Side-chain replacements in a minibinder against FliW

The starting design was a 68-residue minibinder with three helices and a long loop, set against the flagellar assembly factor FliW from Planctomycetota. All structures and binding effects described here were calculated, and none was measured.

Target: MRPNRGPSPPTGGCQGQDVPNRVNRWEPRNGGRWTWSVRMNLETTRFGTVEVDDNRVITFPSGLLGFSSYSNFVLLQPDEQGVFFWLQSTEAPDLAFVVTDPALWLPDFQANIRKDQMQELGLAELAEAQVLVIVNKRDDVLTSNLQGPLVVNIEGRVGMQLVLADKRWSTRHELLRVGETAARAASA

Starting binder: MIENFRDLWINVRFKKGYYRWFIEMLRAILRENEDTNDPEIKERLRLIREFLESVEREGMSFPREERR

The two are predicted to dock like this:
């Protein structure tokens, strides 16, 4: 029973010389369960071909604002520290959003998630989620959309873009700009 | 290891010549703000400096002039 990277684990052991008898094709994961790893090549304009384990795909069932027809994404990290990620569509090679953890930039940021949103995401508590905000360039300003944060259930691989009601959070919050230290004035 | 955030993302490297505008913008921000005394701005500049150093250290180069 040795299918090509088949969708189901073997119910019996792989035995004999024609099969690995000490090296399982199925890898043990989480509590000793056997897991079949399905790897595919994802074409992207920015990163070329990326080998993706399908358990890293994050599903946004309602998509992102303005992109509701794209549901499946992977999170690509080009740096070691995770300052910026690319939320890359698996469905369109040229579609990706630059995202960051708002806690790195803004210690006072708070995303109030409603109970129905927590339930839809399968979250019991916020610590089970990763919050991200989209980063944009507007002229010489690097901005972030704090009103529309993304919330991802880390274990469940499901995400949602919120629209926060709190008026403190701008869709174009300045993180940095070319040419001036204008943030001095903002800290007054 | 397998139950924390490290499984949420995939490490990648930029394909040659792509996202150059983002990298160049971050470099311009560093150059134009290098003399700031604002501690919040200094911390934000540290973040983008770490990002740039990391992507450049991993052999990801963004050619200054790319010709086809």
């Amino acid at each position: 029973m040795r299918p090509n990277r088949g969708p189901s684990p073997p119910t019996g052991g792989c035995q004999g010389q024609d099969v690995p008898n000490r090296v399982n094709r199925w890898e043990p994961r989480n509590g000793g369960r056997w897991t079949w790893s399905v790897r595919m090549n994802l074409e992207t304009t920015r990163f070329g071909t990326v080998e993706v384990d399908d358990n890293r795909v994050i599903t946004f069932p309602s998509g992102l604002l303005g992109f509701s027809s794209y549901s499946n994404f992977v999170l690509l990290q080009p740096d070691e520290q995770g300052v910026f990620f690319w939320l890359q569509s698996t469905e369109a090679p040229d579609l990706a959003f630059v995202v960051t953890d708002p806690a790195l930039w803004l210690p006072d940021f708070q995303a109030n998630i409603r109970k129905d949103q927590m339930q839809e995401l399968g979250l019991a508590e916020l610590a089970e989620a990763q919050v991200l905000v989209i980063v944009n360039k507007r002229d010489d300003v690097l901005t972030s959309n704090l009103q529309g944060p993304l919330v991802v259930n880390i274990e469940g691989r499901v995400g949602m873009q919120l629209v926060l009601a709190d008026k403190r959070w701008s869709t174009r919050h300045e993180l940095l700009r070319v040419g001036e230290t204008a943030a001095r004035a903002a800290s007054a | 290891m397998i139950e924390n955030f490290r499984d949420l993302w995939i490490n990648v490297r930029f394909k040659k010549g792509y996202y150059r505008w983002f990298i160049e913008m971050l470099r311009a921000i560093l150059r134009e703000n290098e003399d700031t005394n604002d501690p919040e701005i200094k911390e934000r500049l540290r973040l983008i400096r770490e990002f740039l150093e990391s992507v450049e250290r991993e052999g990801m180069s963004f050619p200054r002039e790319e010709r086809r």

The loop ran along a target strand, with binder Ile10 and Val12 making backbone hydrogen bonds to target Leu75 and Gln77. The second and third helices covered a largely hydrophobic surface that included target Phe84, Trp86, Trp105 and Leu176. This design served as the first lead.

The first design put leucine in place of Phe14 and arginine in place of Lys15, and predicted affinity stayed about the same. Leu14 kept target Phe47 but no longer reached Pro78 or Trp86, while Arg15 lost the lysine's contacts, including a backbone hydrogen bond to target Arg46. Binder Tyr19 picked up Phe47, which may have compensated. The pair was not kept.

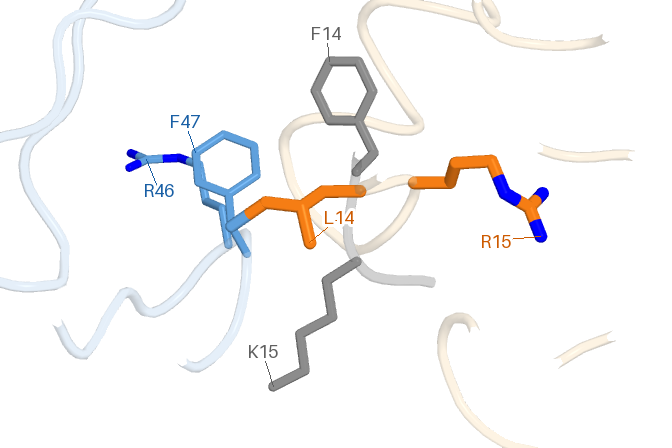
Leucine for Phe14 and arginine for Lys15 near target Arg46 and Phe47, with the old binder overlaid on the new pose, old side chains gray, new ones orange and target residues blue. Only one of the repeated predictions is pictured each time, with dashes for its possible hydrogen bonds; only those that persist from model to model count as bonds in the text.

Tryptophan in place of Phe51, in the third helix, was predicted to make the binder less potent than the current lead. The phenylalanine had nestled among target Pro78, Asp79, Val83, Phe84 and Trp86. Tryptophan added a hydrogen bond to Asp79, but both it and binder Val55 lost Pro78. The larger ring probably fitted this site less well.

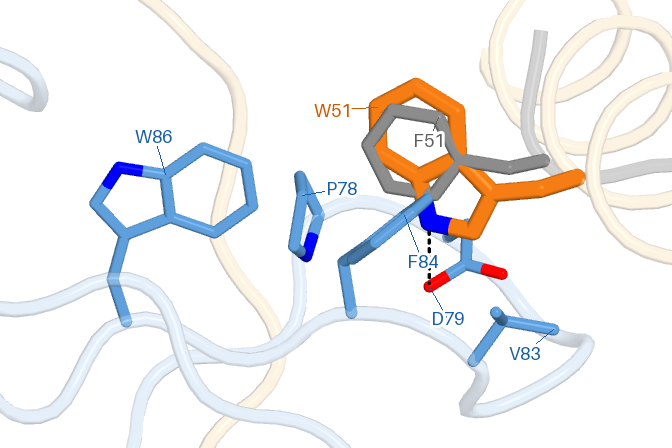
Tryptophan for Phe51, with target Pro78, Asp79, Val83, Phe84 and Trp86.

When leucine was introduced in place of Phe22, in the second helix, modelled binding weakened. Phenylalanine had touched both Phe84 and Trp86 of the target, whereas leucine reached only Trp86, and the backbone bond from binder Lys15 to target Arg46 also went. A broad ring seems better suited to bridging these aromatic residues.

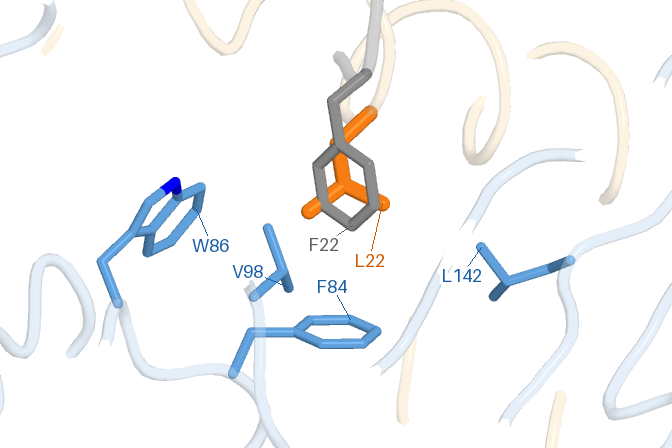
Leucine for Phe22, with target Phe84, Trp86, Val98 and Leu142.

Aspartate in place of Tyr18, together with valine in place of Phe51, severely compromised predicted affinity. In the loop, Asp18 stayed beside target Arg46 but gave up Thr45. Val51 fell short of target Pro78 and Trp86, and binder Val55 lost its contacts too. An underfilled site at position 51 is a plausible cause, though the aspartate may have contributed.

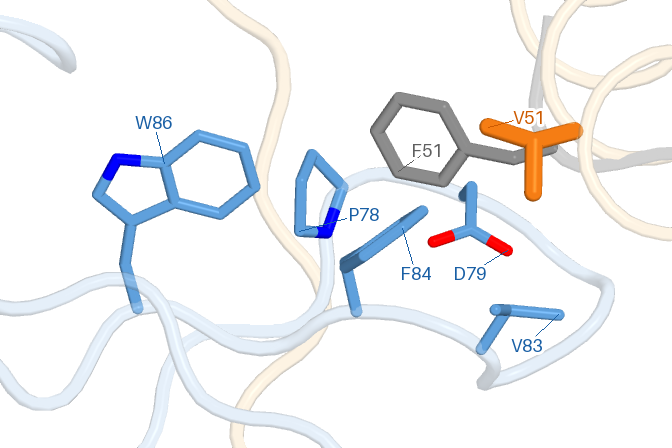
Valine for Phe51, with target Pro78, Asp79, Val83, Phe84 and Trp86.

By the model's reckoning, a design with serine in place of Asp7 and lysine in place of Arg44 bound about as well as the current lead. In the first helix, Ser7 added hydrogen bonds to target Arg56 and Arg157. In the third, Lys44 still lay against target Trp105 and Leu176 but lacked the arginine's hydrogen bond to the Leu175 backbone. Either both were harmless or their effects cancelled, and neither was kept.

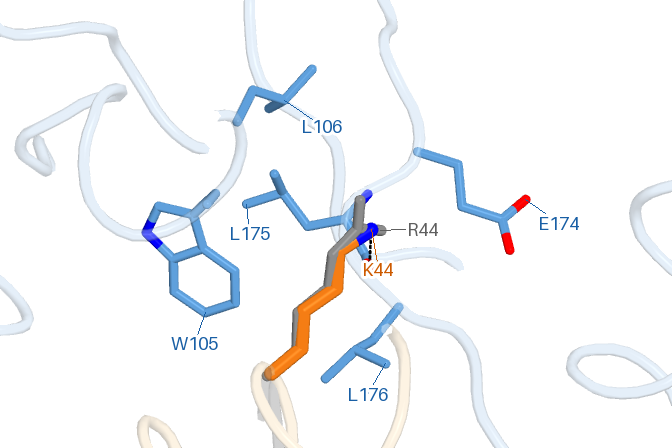
Lysine for Arg44, with target Trp105, Leu106, Glu174, Leu175 and Leu176.

With lysine in place of Arg6 and histidine in place of Phe51, predicted affinity went down sharply. Arg6 had only grazed target Arg56, and Lys6 made a backbone hydrogen bond to it. His51 held target Phe84 and Trp86 but let go of Pro78, Asp79 and Val83, while binder Ser54 lost its bond to the target's Glu80 backbone. I suspect the smaller, more polar ring, although it was not tried alone.

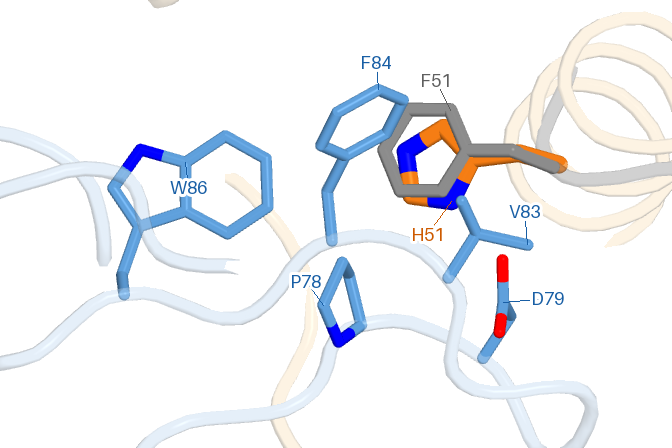
Histidine for Phe51, with target Pro78, Asp79, Val83, Phe84 and Trp86.

Tyrosine in place of Leu45, in the third helix, was expected to leave the binder far less potent. Both side chains touched target Leu176, and the one contact lost was between binder Ile48 and target Phe84. The contacts hardly explain so large a drop, though the bulkier ring may have disturbed the packing of the helices.

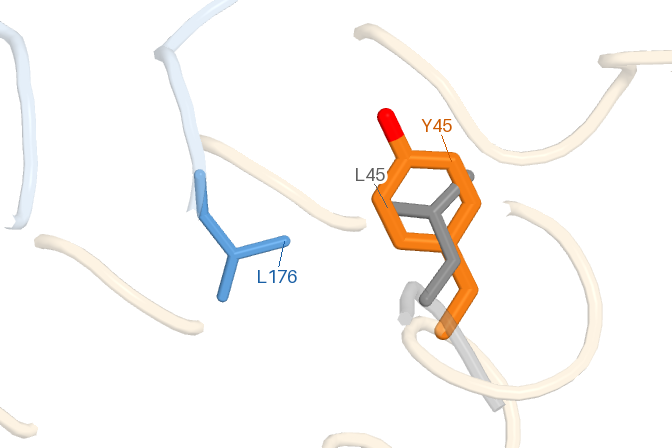
Tyrosine for Leu45, with target Leu176.

When alanine went in place of Leu8, in the first helix, computed binding was essentially unchanged. Leucine had rested against target Ile58, Leu75 and Arg157, while alanine touched Ile154 instead. A large hydrophobic side chain was apparently dispensable here, but the lead kept its leucine.

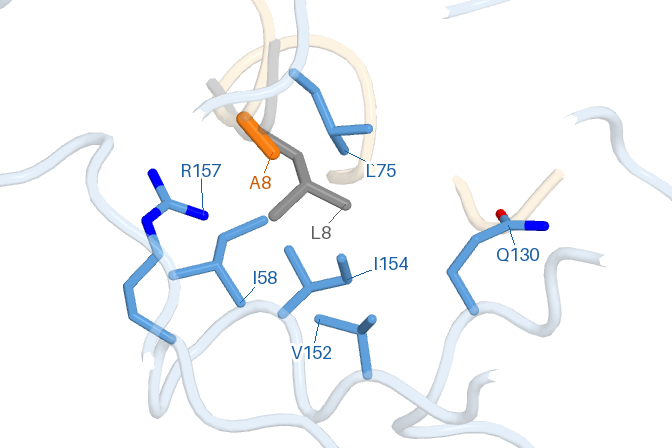
Alanine for Leu8, with target Ile58, Leu75, Gln130, Val152, Ile154 and Arg157.

Valine in place of Lys15 spared predicted affinity. It preserved the backbone hydrogen bond to target Arg46 and the contacts with Arg46 and Phe47, giving up only Gly48. This loop position seemed not to need a positive charge. With nothing gained, the starting design remained the lead.

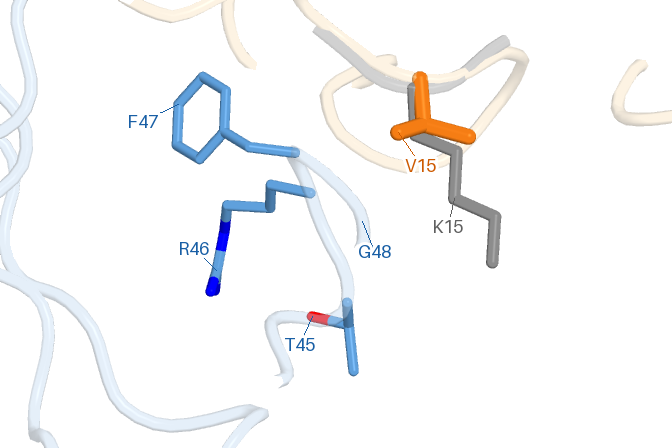
Valine for Lys15, with target Thr45, Arg46, Phe47 and Gly48.

The model rated a design with alanine in place of Val55 a weaker binder than the current lead. Valine had covered target Pro78 and Asp79 from one helical turn beyond binder Phe51, whereas alanine made no lasting contact. A lone methyl group was probably too short to close this edge of the site.

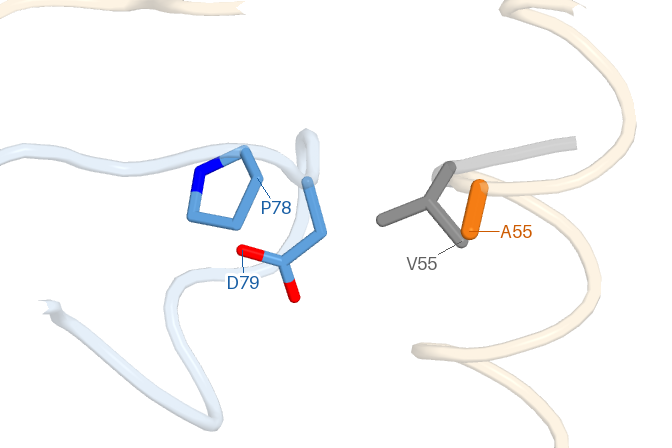
Alanine for Val55, with target Pro78 and Asp79.

For glutamate in place of Asp7 combined with valine in place of Phe51, predicted affinity fell steeply. The backbone hydrogen bond from position 7 moved from target Arg157 to Arg56, and Val51 again missed Pro78 and Trp86. Two large losses now shared this valine, which pointed to it without isolating it. Every substitute for Phe51 had also separated both that position and binder Val55 from target Pro78.

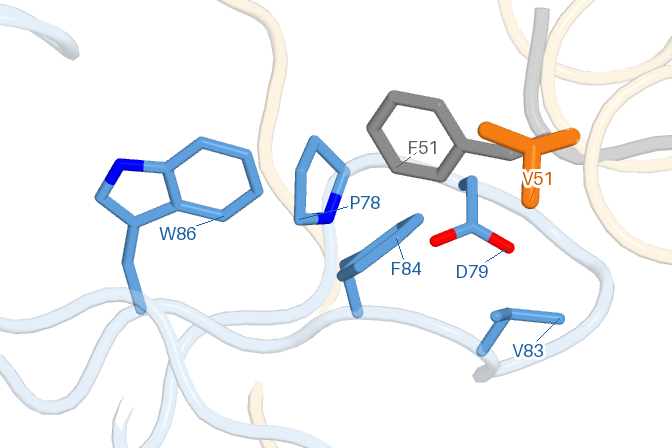
Valine for Phe51 in the design also carrying Glu7, with target Pro78, Asp79, Val83, Phe84 and Trp86.

Phenylalanine in place of Arg44 was predicted to render the binder much less potent. Arginine had laid its chain against target Trp105 and Leu176 and hydrogen-bonded to the Leu175 backbone. The new complex could not be modelled reliably, so its contacts are unknown. Since the lysine design had held up without that bond, the position may chiefly need a flexible chain with a positive tip.

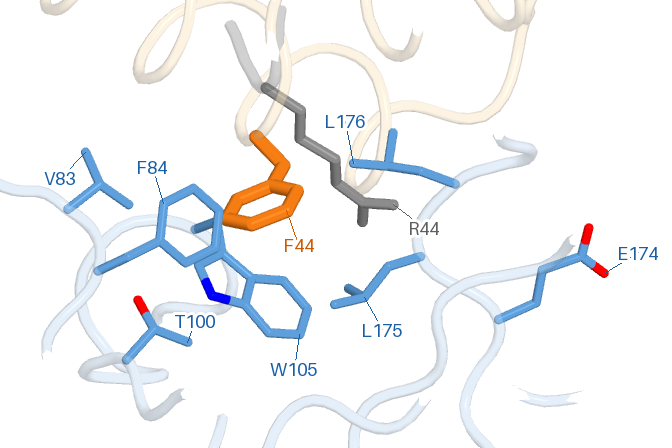
Phenylalanine for Arg44, with target residues including Trp105, Glu174, Leu175 and Leu176.

When tyrosine in place of Trp9 and leucine in place of Val12 were introduced, modelled binding weakened. Both loop residues kept their backbone hydrogen bonds, but Tyr9 no longer lay against target Gln77 and Leu12 lost Pro78. Further along, binder Lys15 lost its bond to target Arg46. The loop may have seated less well, through either replacement or both.

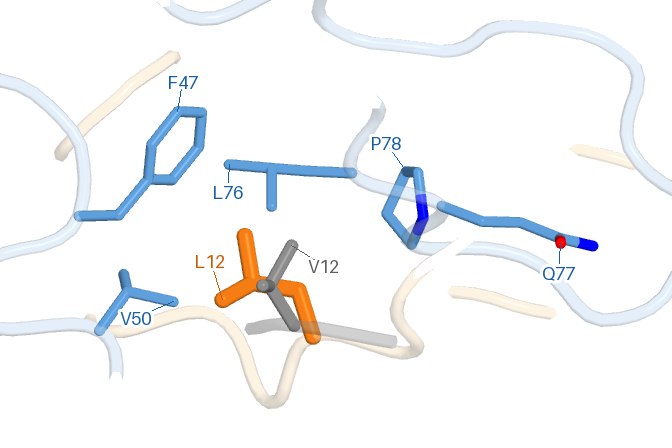
Leucine for Val12, with target Phe47, Val50, Leu76, Gln77 and Pro78.

Histidine in place of Phe5, together with alanine in place of Glu32, boosted predicted affinity. In the first helix, Phe5 had only brushed target Gln130 and Ile154, whereas His5 settled against both. In the second, Ala32 kept target Val178 and dropped Gly179. Histidine may suit a partly polar site, and alanine favors helices and removes a charge beside a hydrophobic residue, but their shares could not be separated. Both were carried forward in the new lead.

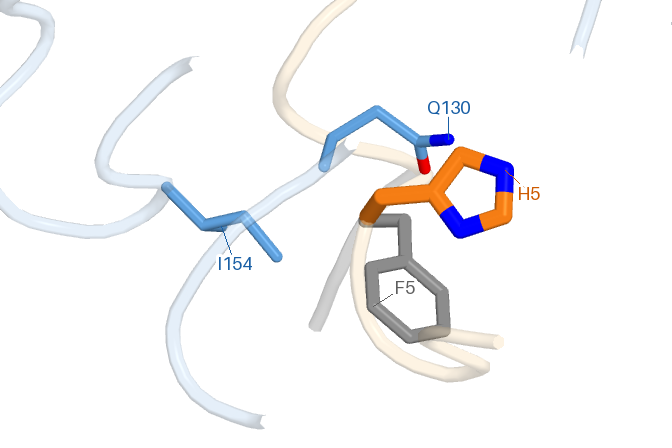
Histidine for Phe5, with target Gln130 and Ile154.

By the model's estimate, threonine in place of Ile41 plus glutamine in place of Leu47 gave a far weaker binder than the current lead. Ile41 had touched target Leu176, and Leu47 had covered Val83, Leu104 and Trp105. Thr41 made no consistent contact, Gln47 made only a backbone hydrogen bond to target Gln81, and the binder shifted position. Making this face of the third helix more polar probably loosened its hydrophobic anchoring.

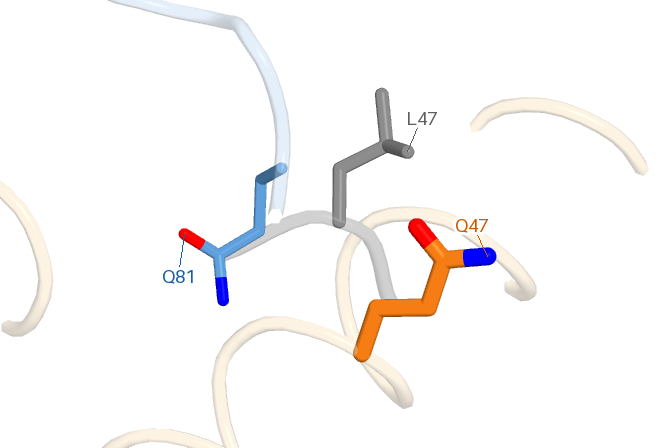
Glutamine for Leu47 near target Gln81, with the old binder overlaid on the new pose.

With glutamate in place of Tyr19, predicted affinity went up. The loop tyrosine had hydrogen-bonded to target Arg46 and Trp86 and touched Val98. Glutamate gave up Val98, kept a hydrogen bond to Trp86 and formed a salt bridge with Arg46. A carboxylate placed between a positive side chain and an indole donor is the likely reason, and the replacement was kept.

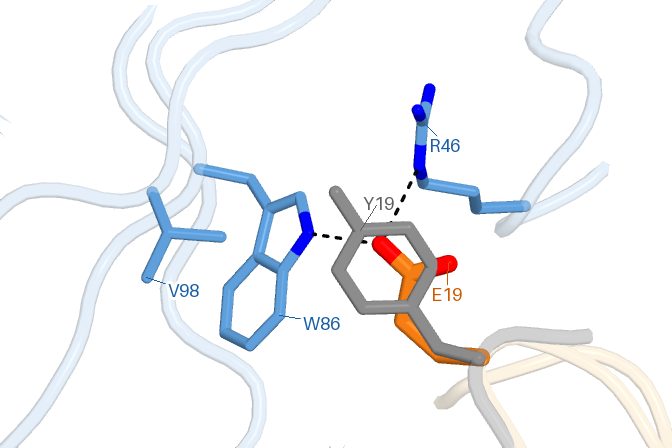
Glutamate for Tyr19, with target Arg46, Trp86 and Val98.

That design, carrying His5, Glu19 and Ala32, was the best overall, with a confidently modelled interface and far stronger predicted binding than the start. The His5 contacts did not persist in its model, so their importance remains uncertain.

Final binder: MIENHRDLWINVRFKKGYERWFIEMLRAILRANEDTNDPEIKERLRLIREFLESVEREGMSFPREERR

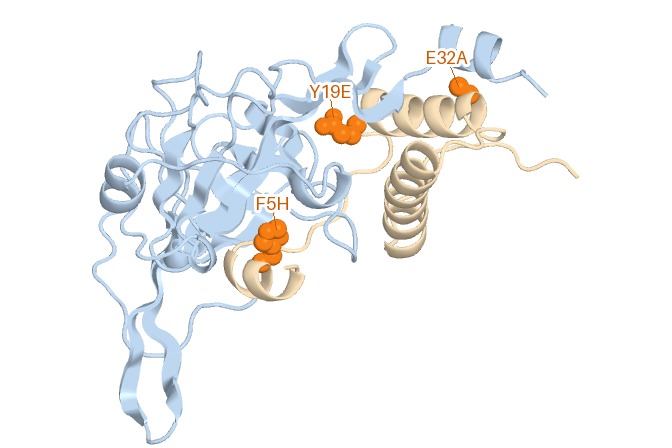
The final complex, with the target pale blue, the binder pale orange and the side chains that differ from the start as orange spheres.

The predictions favor a binder whose loop pairs with the target backbone at Leu75 and Gln77, retains its own Trp9 and Val12, and offers glutamate at position 19 to target Arg46 and Trp86. They favor phenylalanine at binder positions 22 and 51 against target Phe84 and Trp86, with valine at 55 covering Pro78. Facing target Trp105 and Leu176, they favor aliphatic residues at 41, 45 and 47, and arginine or possibly lysine at 44. His5 and Ala32 are supported as a pair, while binder positions 8 and 15 appear tolerant. The changes to avoid are replacing Phe51, shrinking Phe22 or Val55, putting aromatic rings at 44 or 45, and making 41 and 47 polar together.